The starting design was a nanobody modelled against the sulfur carrier subunit of molybdopterin synthase from Acetobacter, with all three CDRs resting on a largely nonpolar patch of helices and loops.

Target sequence: MSVTVLYFAALRERLGKSSETASLHDATTVGEWIAAQGRVDPALADAFAGSGAIRVAVNKTLADLHAPLTDGDELALFPPMTGG

Starting nanobody: QVQLQESGGGLVQAGGSLKLSCTASGLDFFLYSMGWFRQIARKKREFVASISAIGNSTNYLDSVKGRFIISRDDAKNTLYLQMNSLKPEDTAVYYCAARGLLKGILTEDEADYWGQGTQVTVSS

Here is the predicted structure of the unmutated complex.
Amino acid sequence: MSVTVLYFAALRERLGKSSETASLHDATTVGEWIAAQGRVDPALADAFAGSGAIRVAVNKTLADLHAPLTDGDELALFPPMTGG
Amino acid sequence: QVQLQESGGGLVQAGGSLKLSCTASGLDFFLYSMGWFRQIARKKREFVASISAIGNSTNYLDSVKGRFIISRDDAKNTLYLQMNSLKPEDTAVYYCAARGLLKGILTEDEADYWGQGTQVTVSS
């Protein structure tokens, strides 16, 4: 069970990767996946401890932490666009 | 419905210690950054400390750094604040606050949920 994860902009730079195939960890939602992956990826956990907001999309559709996540899905993580 | 309930406040002499607790219900606690704010009478509520949802990264108001320790127990849905070396200027109502992990760290009065507050009084 896996998910393709895409990282954009400052997140890509901070994490040092643009994409990965990751275990789903038996997660059923985006939020569950982020918590589980954060336990095994300290750089990801640190990114969510920062001051900036993070947006998520599942299969190219903007989502939130409660959105379903299933085997083979694409999960994108990116900062919001901000002026200045 | 989401509820945050503080406890552990009271009267203590300067130099003493108190430990505050905040029990959360009605939310997935592990998906929230948590924090403590305080309000001195007739003043704006000010940030005291926060702890991230993932990785337990902490932030502190400069005047409490080294004296206060924030911690969380996700299994008990409980946030803590250990307050040591208390000073009269720490006298305030202390509020528990929660903010979803996607919104960034909890540093301003922008929390999703607030508790009702617990009074801490430090006598000289």
């Amino acid at each position: 069970m896996s998910v393709t994860v895409l990282y954009f902009a400052a997140l890509r730079e901070r994490l040092g990767k643009s994409s990965e195939t990751a275990s789903l960890h038996d997660a059923t939602t985006v939020g569950e996946w982020i918590a589980a992956q954060g336990r095994v990826d300290p750089a990801l956990a640190d990114a969510f401890a920062g001051s900036g907001a993070i947006r998520v999309a599942v299969n190219k559709t903007l989502a939130d932490l409660h959105a379903p996540l299933t085997d083979g899905d694409e999960l994108a993580l990116f900062p919001p666009m901000t002026g200045g | 419905q989401v509820q945050l309930q503080e406890s552990g406040g009271g009267l203590v002499q300067a130099g003493g210690s108190l430990k505050l607790s905040c029990t959360a219900s009605g939310l997935d606690f592990f998906l929230y950054s948590m924090g403590w704010f305080r309000q001195i009478a007739r003043k704006k509520r000010e940030f005291v400390a926060s702890i991230s949802a993932i990785g337990n990264s902490t932030n502190y108001l400069d005047s409490v750094k080294g004296r206060f320790i924030i911690s969380r127990d996700d299994a008990k849905n409980t946030l803590y604040l250990q307050m040591n070396s208390l000073k009269p200027e720490d006298t305030a109502v202390y509020y528990c606050a929660a903010r979803g992990l996607l919104k960034g760290i909890l540093t301003e009065d922008e929390a999703d949920y607030w508790g009702q507050g617990t009074q801490v009084t430090v006598s000289s």

Numbering runs sequentially along each chain rather than following an antibody scheme. Nothing was measured experimentally; all structures and binding effects are computational predictions.

In CDR1, Phe30 lay against the target's Ala35, and Leu31 against its Gly31 and Leu65. In CDR2, Ser52 met the target's Ala49, while the binder's Ile54 sat among target Ile34, Ala35, Gly38 and Ala45. From CDR3, Leu101 covered target Ile34, Phe48 and Leu65, and Leu102 reached target Phe48, Ile54, Val56 and Leu65. Ile105 lay along the target's Ala49 to Ser51. Backbone hydrogen bonds joined Leu102 to target Ile54 and Ile105 to target Gly50.

Each round mutated the incumbent, meaning the best design so far, and was judged against it. Mutations always refer to the nanobody.

After G104N in the first round, the binder was predicted to hold the target far more loosely than the incumbent did. Gly104 in CDR3 had only grazed the target loop from Gly50 to Ala53, and the variant could not be placed reliably. Glycine may matter here for its small size or backbone freedom.

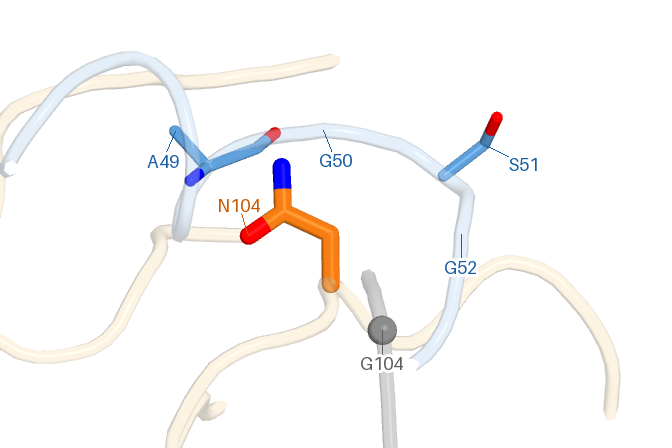
G104N overlaid on the earlier pose near target Ala49 to Gly52, with the old side chain gray, the new one orange and target residues blue. Here and below, any dashes link polar atoms that lie close in one sampled model; the text follows the consensus of the predictions, so the two can differ.

Predicted binding strength for L31V, in round two, was far lower. Leu31 had touched target Gly31 and Leu65, whereas the valine variant had no dependable pose. Valine is also hydrophobic but shorter, and perhaps could not reach both.

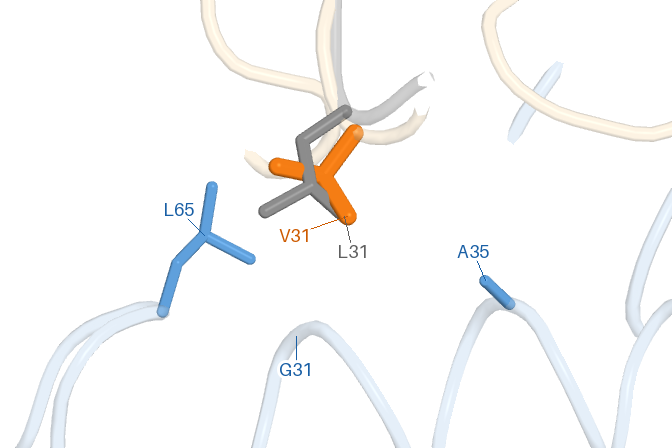
L31V beside target Gly31, Ala35 and Leu65.

Round three combined S57R and I105T, and the computed verdict was favorable. Ser57 in CDR2 had merely brushed target Ala49. Arginine settled against it and formed a salt bridge with target Asp46, though it also approached the like charge of target Arg14. Thr105 kept the backbone bond to Gly50 and traded isoleucine's nonpolar contacts for hydrogen bonding to the backbone of target Ala49 and Gly50, a sensible use of a hydroxyl beside an exposed loop. Elsewhere, binder Asn56 gained target Ala45, and binder Ile54 lost target Ile34. Either mutation could explain the gain, and both entered the new incumbent.

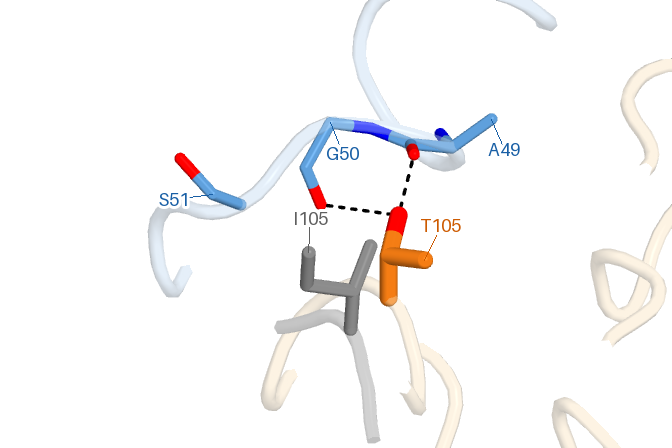
I105T beside target Ala49, Gly50 and Ser51.

In round four, L102I sharply lowered predicted binding. Leu102 had nestled against target Phe48, Val56 and Leu65 while bonding to the backbone of target Ile54. Its isomer gave no trustworthy pose, suggesting that side-chain shape mattered as well as hydrophobicity.

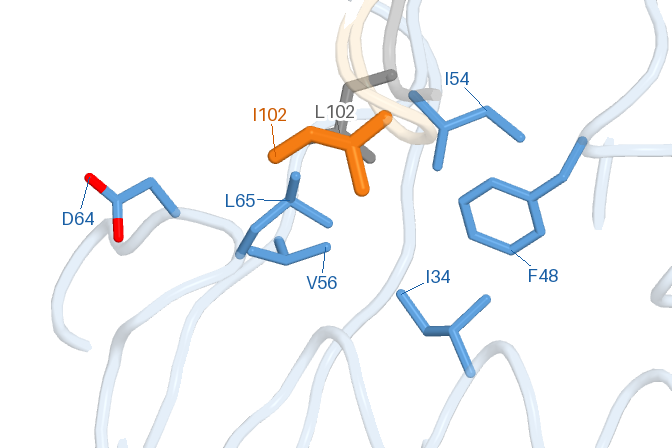
L102I among target Phe48, Ile54, Val56 and Leu65.

With G104R in round five, the modelled grip was much looser than the incumbent's. The glycine had skimmed target Gly50 to Gly52, and with arginine the binder found no convincing position. A long side chain may have had nowhere to go.

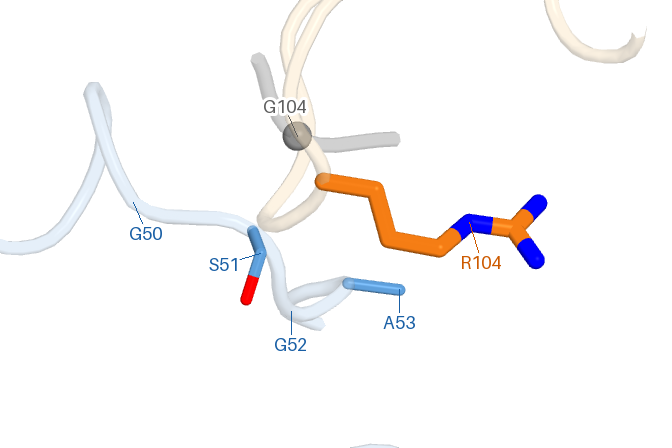
G104R overlaid on the earlier pose near target Gly50 to Ala53.

Round six tried G104K, and predicted affinity came out far lower. Lysine is slimmer than arginine, yet glycine's light touch on the same target loop again gave way to an uncertain pose.

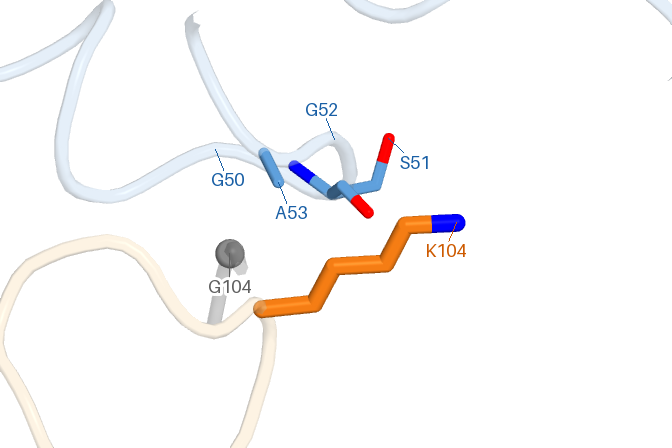
G104K beside target Gly50 to Ala53.

For G104L in round seven, the prediction was strongly unfavorable. This variant could not be docked with confidence either. Since polar, charged and hydrophobic replacements had fared alike, the likely problem was having a side chain there at all.

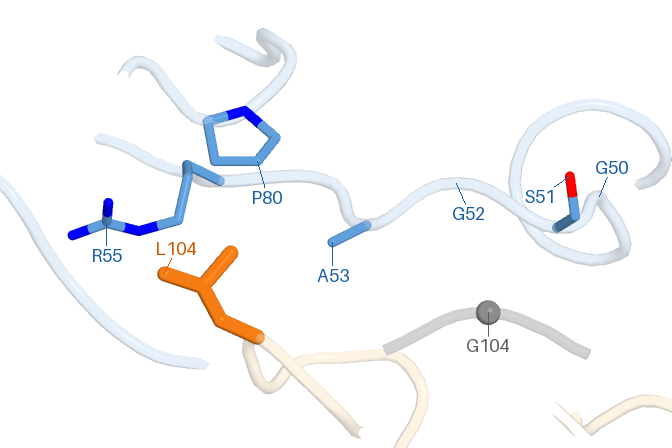
G104L overlaid on the earlier pose near target Gly50 to Ala53, Arg55 and Pro80.

In round eight, L31D with R57S cut predicted binding heavily. No reliable pose remained. The pair put a charge where leucine had met target Gly31 and Leu65, and removed the arginine that paired with target Asp46. The starting design had managed with Ser57, which casts suspicion on the aspartate, though neither mutation was tested alone.

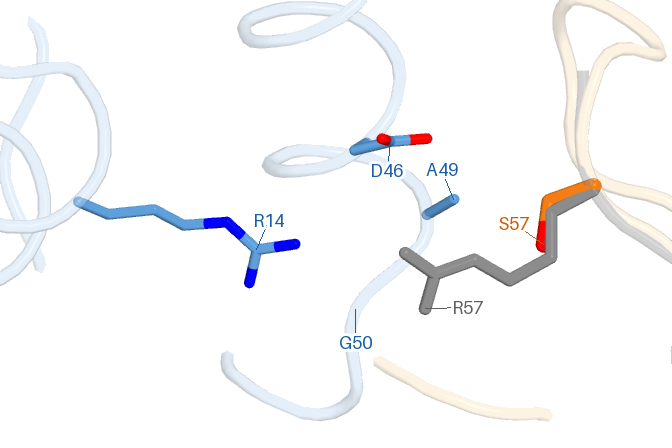
R57S overlaid on the earlier pose near target Arg14, Asp46, Ala49 and Gly50.

After L101F in round nine, the binder was expected to hold on far more weakly. Leu101 had fitted against target Ile34, Phe48 and Leu65, but phenylalanine left the binding mode unresolved. A flat, rigid ring probably matched that surface poorly.

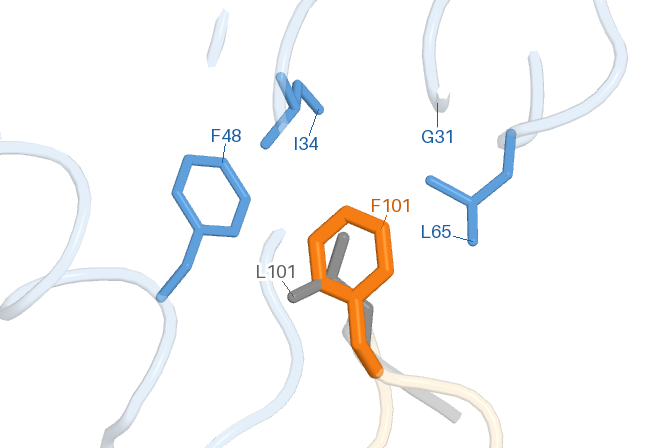
L101F among target Gly31, Ile34, Phe48 and Leu65.

Binding for I54V, in round ten, was predicted to be stronger than the incumbent's. The binder's Ile54 had rested on target Gly38 and Ala45, and valine kept both while adding Phe48. Binder Arg57 gained a hydrogen bond to the backbone of target Pro42, while Asn56 lost target Ala45. Trimming one carbon may have let CDR2 seat better against the helices. This became the incumbent.

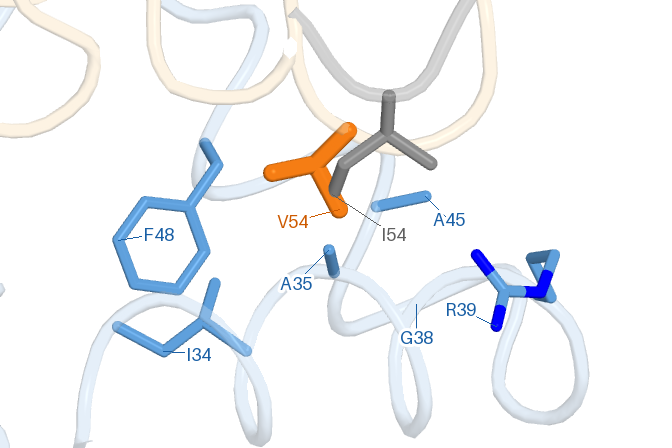
I54V among target Ile34, Gly38, Ala45 and Phe48.

The computed verdict on L101I in round eleven was heavily unfavorable. Isoleucine retained target Phe48 and Leu65 but lost Ile34. Binder Asn56 regained target Ala45, while Val54 lost target Phe48 and Arg57 lost its bond to target Pro42. Moving the branch point seems to have disturbed CDR2's seating too.

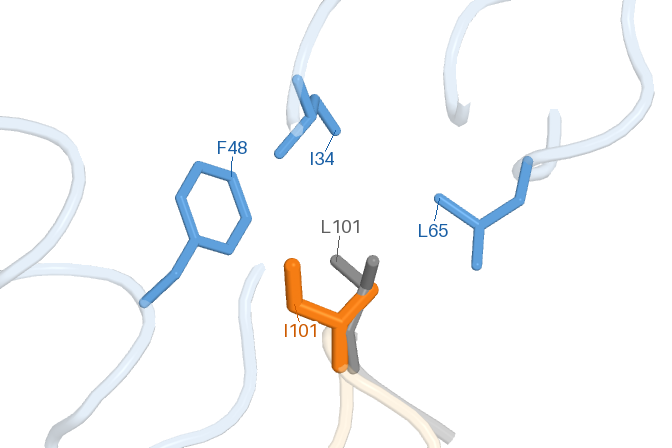
L101I beside target Ile34, Phe48 and Leu65.

Round twelve paired G55R with L101M, which greatly reduced predicted binding. Gly55 in CDR2 had hardly met target Ala45, and arginine spread across target Gly38, Pro42 and Ala45. Met101 kept target Ile34 and Leu65 but lost Phe48. The Val54 contact with Phe48 and the Arg57 bond to Pro42 also disappeared. New surface contact evidently did not compensate, though the blame cannot be divided between the mutations.

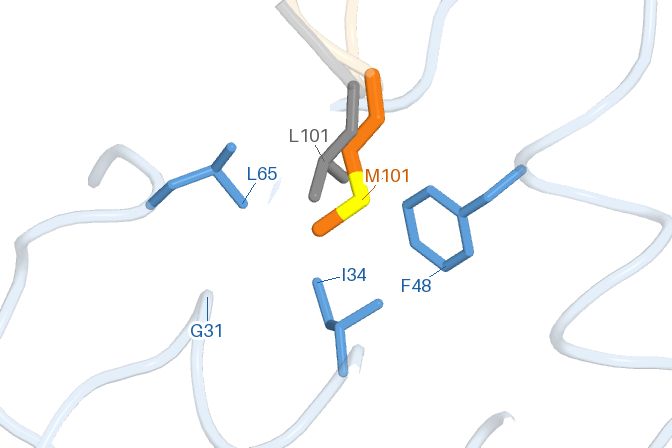
L101M among target Gly31, Ile34, Phe48 and Leu65.

With K103V and T105D in round thirteen, the predicted hold was far looser. Lys103 in CDR3 had only skirted target Ser51 to Ala53, while Thr105 had bonded to the target's loop backbone. The variant had no credible pose. Aspartate's charged side chain cannot donate a hydrogen bond as threonine's does, but the valine may also have contributed.

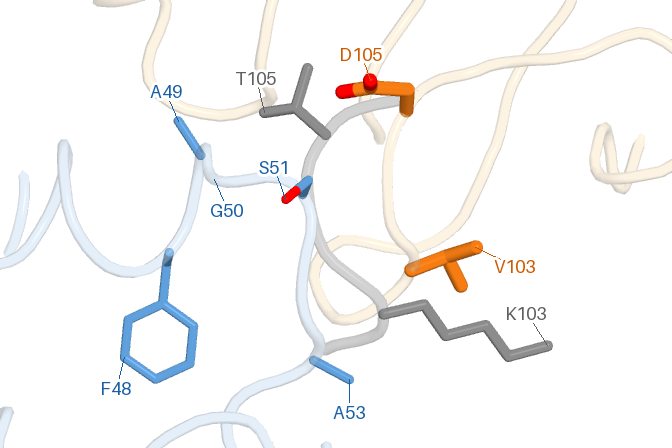
T105D and K103V near target Phe48 to Ser51 and Ala53.

Modelled affinity for L102G, in round fourteen, was much lower. In this incumbent, Leu102 lay against target Ile54 and Leu65 and bonded to the former's backbone. Glycine yielded no secure pose, presumably because it removed the nonpolar anchor and loosened the loop.

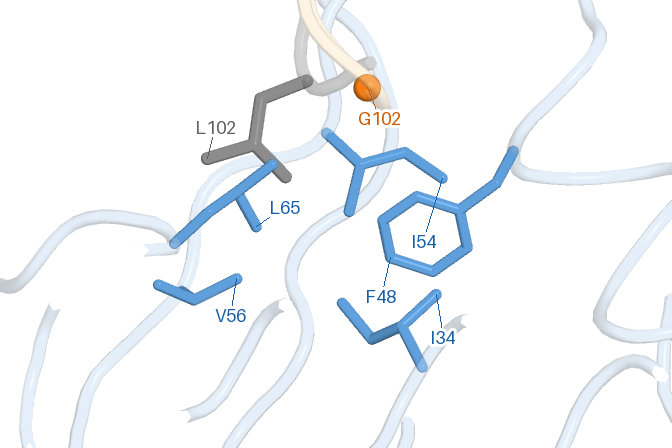
L102G among target Phe48, Ile54, Val56 and Leu65.

Round fifteen brought V54L and G104S, with a very unfavorable prediction. The binder could not be positioned with any certainty. Leucine added bulk where valine had fitted target Gly38, Ala45 and Phe48, and serine replaced the glycine beside the target loop. The earlier results at 104 make serine a plausible cause, so this says little about leucine alone.

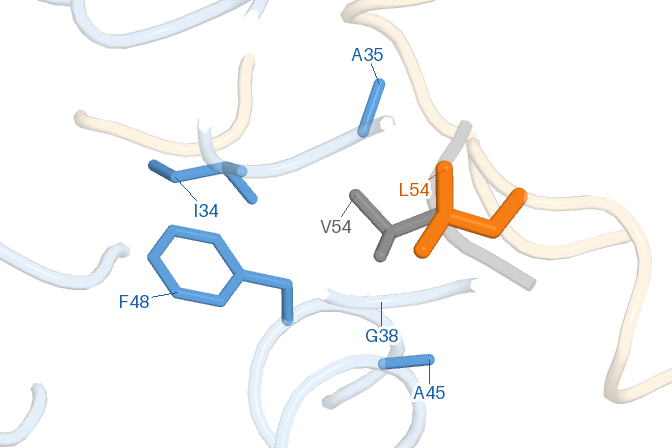
V54L among target Ile34, Gly38, Ala45 and Phe48.

In round sixteen, R57Y with T105M lowered predicted binding, though less severely. Tyr57 kept a bond to the backbone of target Pro42 and lay across Ala45, Asp46 and Ala49, but the salt bridge was gone. Met105 touched target Ala49 and kept the backbone bond to Gly50, without threonine's extra hydrogen bonding. Binder Val54 also lost target Phe48. Together, the changes suggest that packing was a poor trade for these polar interactions.

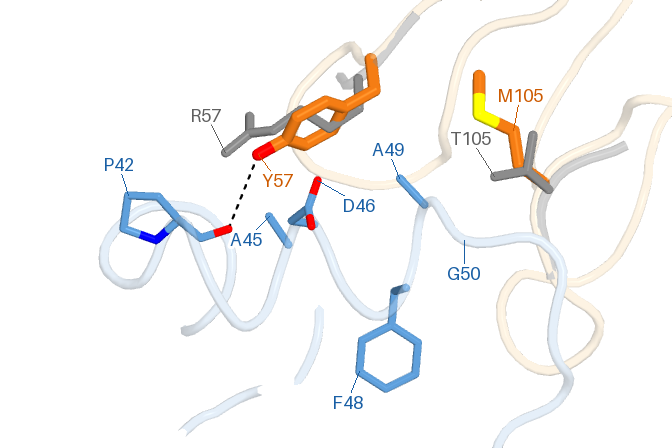
R57Y and T105M near target Pro42, Asp46, Ala49 and Gly50.

After L102T in round seventeen, the computed grip was much weaker. Threonine preserved the backbone bond to target Ile54 but lost leucine's side-chain contacts with that residue and Leu65. Binder Leu31 and Leu101 also lost target Leu65, and Val54 lost target Phe48. The backbone bond alone apparently could not hold the hydrophobic cluster together.

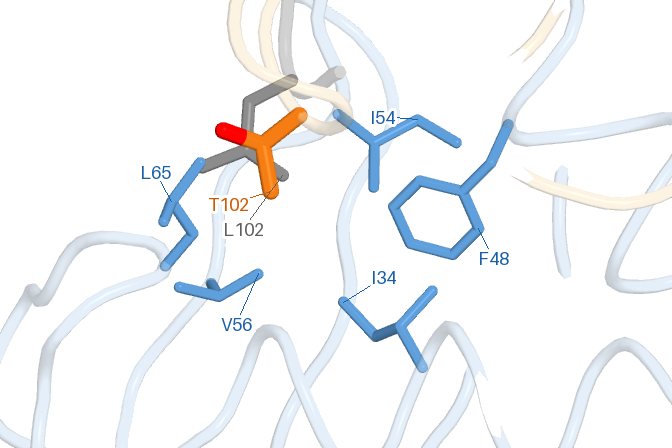
L102T among target Phe48, Ile54, Val56 and Leu65.

Predicted strength for V54I with T105P, in round eighteen, was far below the incumbent's. Restoring isoleucine lost target Phe48. Binder Arg57 gave up target Pro42 and neared Arg14 again, while Asn56 regained target Ala45. Proline, with neither a backbone NH nor a hydroxyl, lost threonine's hydrogen bonds and only brushed the target loop. Isoleucine had served in earlier incumbents, so proline probably added to the damage.

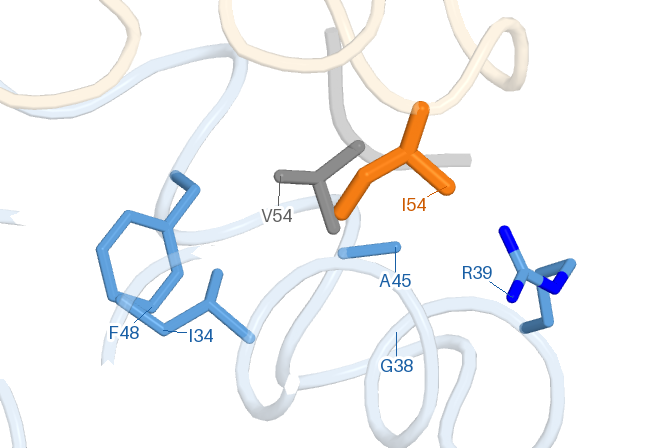
V54I among target Ile34, Gly38, Ala45 and Phe48.

For L102V in round nineteen, the modelled verdict was strongly unfavorable. Leucine had reached target Ile54 and Leu65, while the valine variant had no reliable placement. Like the other replacements here, it lacked leucine's combination of length and a forked tip.

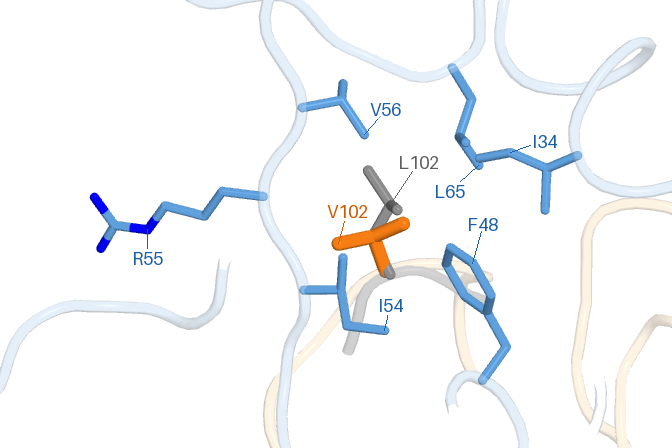
L102V overlaid on the earlier pose near target Phe48, Ile54, Val56 and Leu65.

The best design overall came from round ten and carried I54V, S57R and I105T. It had a confidently modelled interface and was predicted to bind far better than the start.

Final nanobody: QVQLQESGGGLVQAGGSLKLSCTASGLDFFLYSMGWFRQIARKKREFVASISAVGNRTNYLDSVKGRFIISRDDAKNTLYLQMNSLKPEDTAVYYCAARGLLKGTLTEDEADYWGQGTQVTVSS

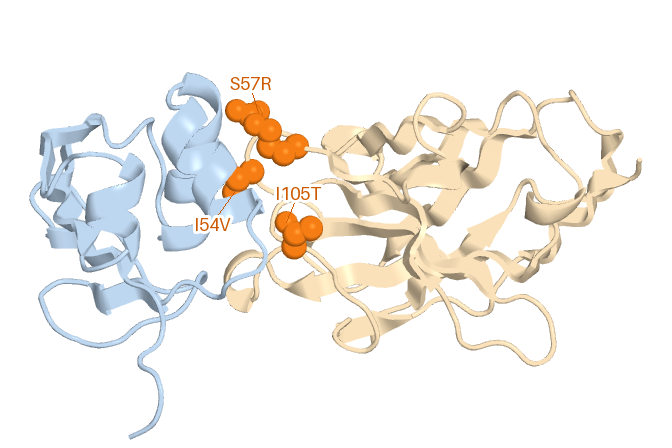
The whole final complex, with the target pale blue, the binder pale orange and side chains that differ from the start as orange spheres.

For this target, the predictions favor leucines at binder positions 31, 101 and 102, converging on target Leu65 and extending to its Gly31, Ile34, Phe48 and Ile54. Even similar hydrophobic residues were poor substitutes. Against the helices, they favor a compact valine at 54, while Phe30 and Ser52 supplied contacts that went untested. At the edges, they favor arginine at 57 to pair with target Asp46 and threonine at 105 to bond to the Ala49 and Gly50 backbone, although those two were supported only as a pair. They argue against reshaping or shortening the leucines, putting a side chain on Gly104, or giving up CDR3's backbone hydrogen bonds to the target.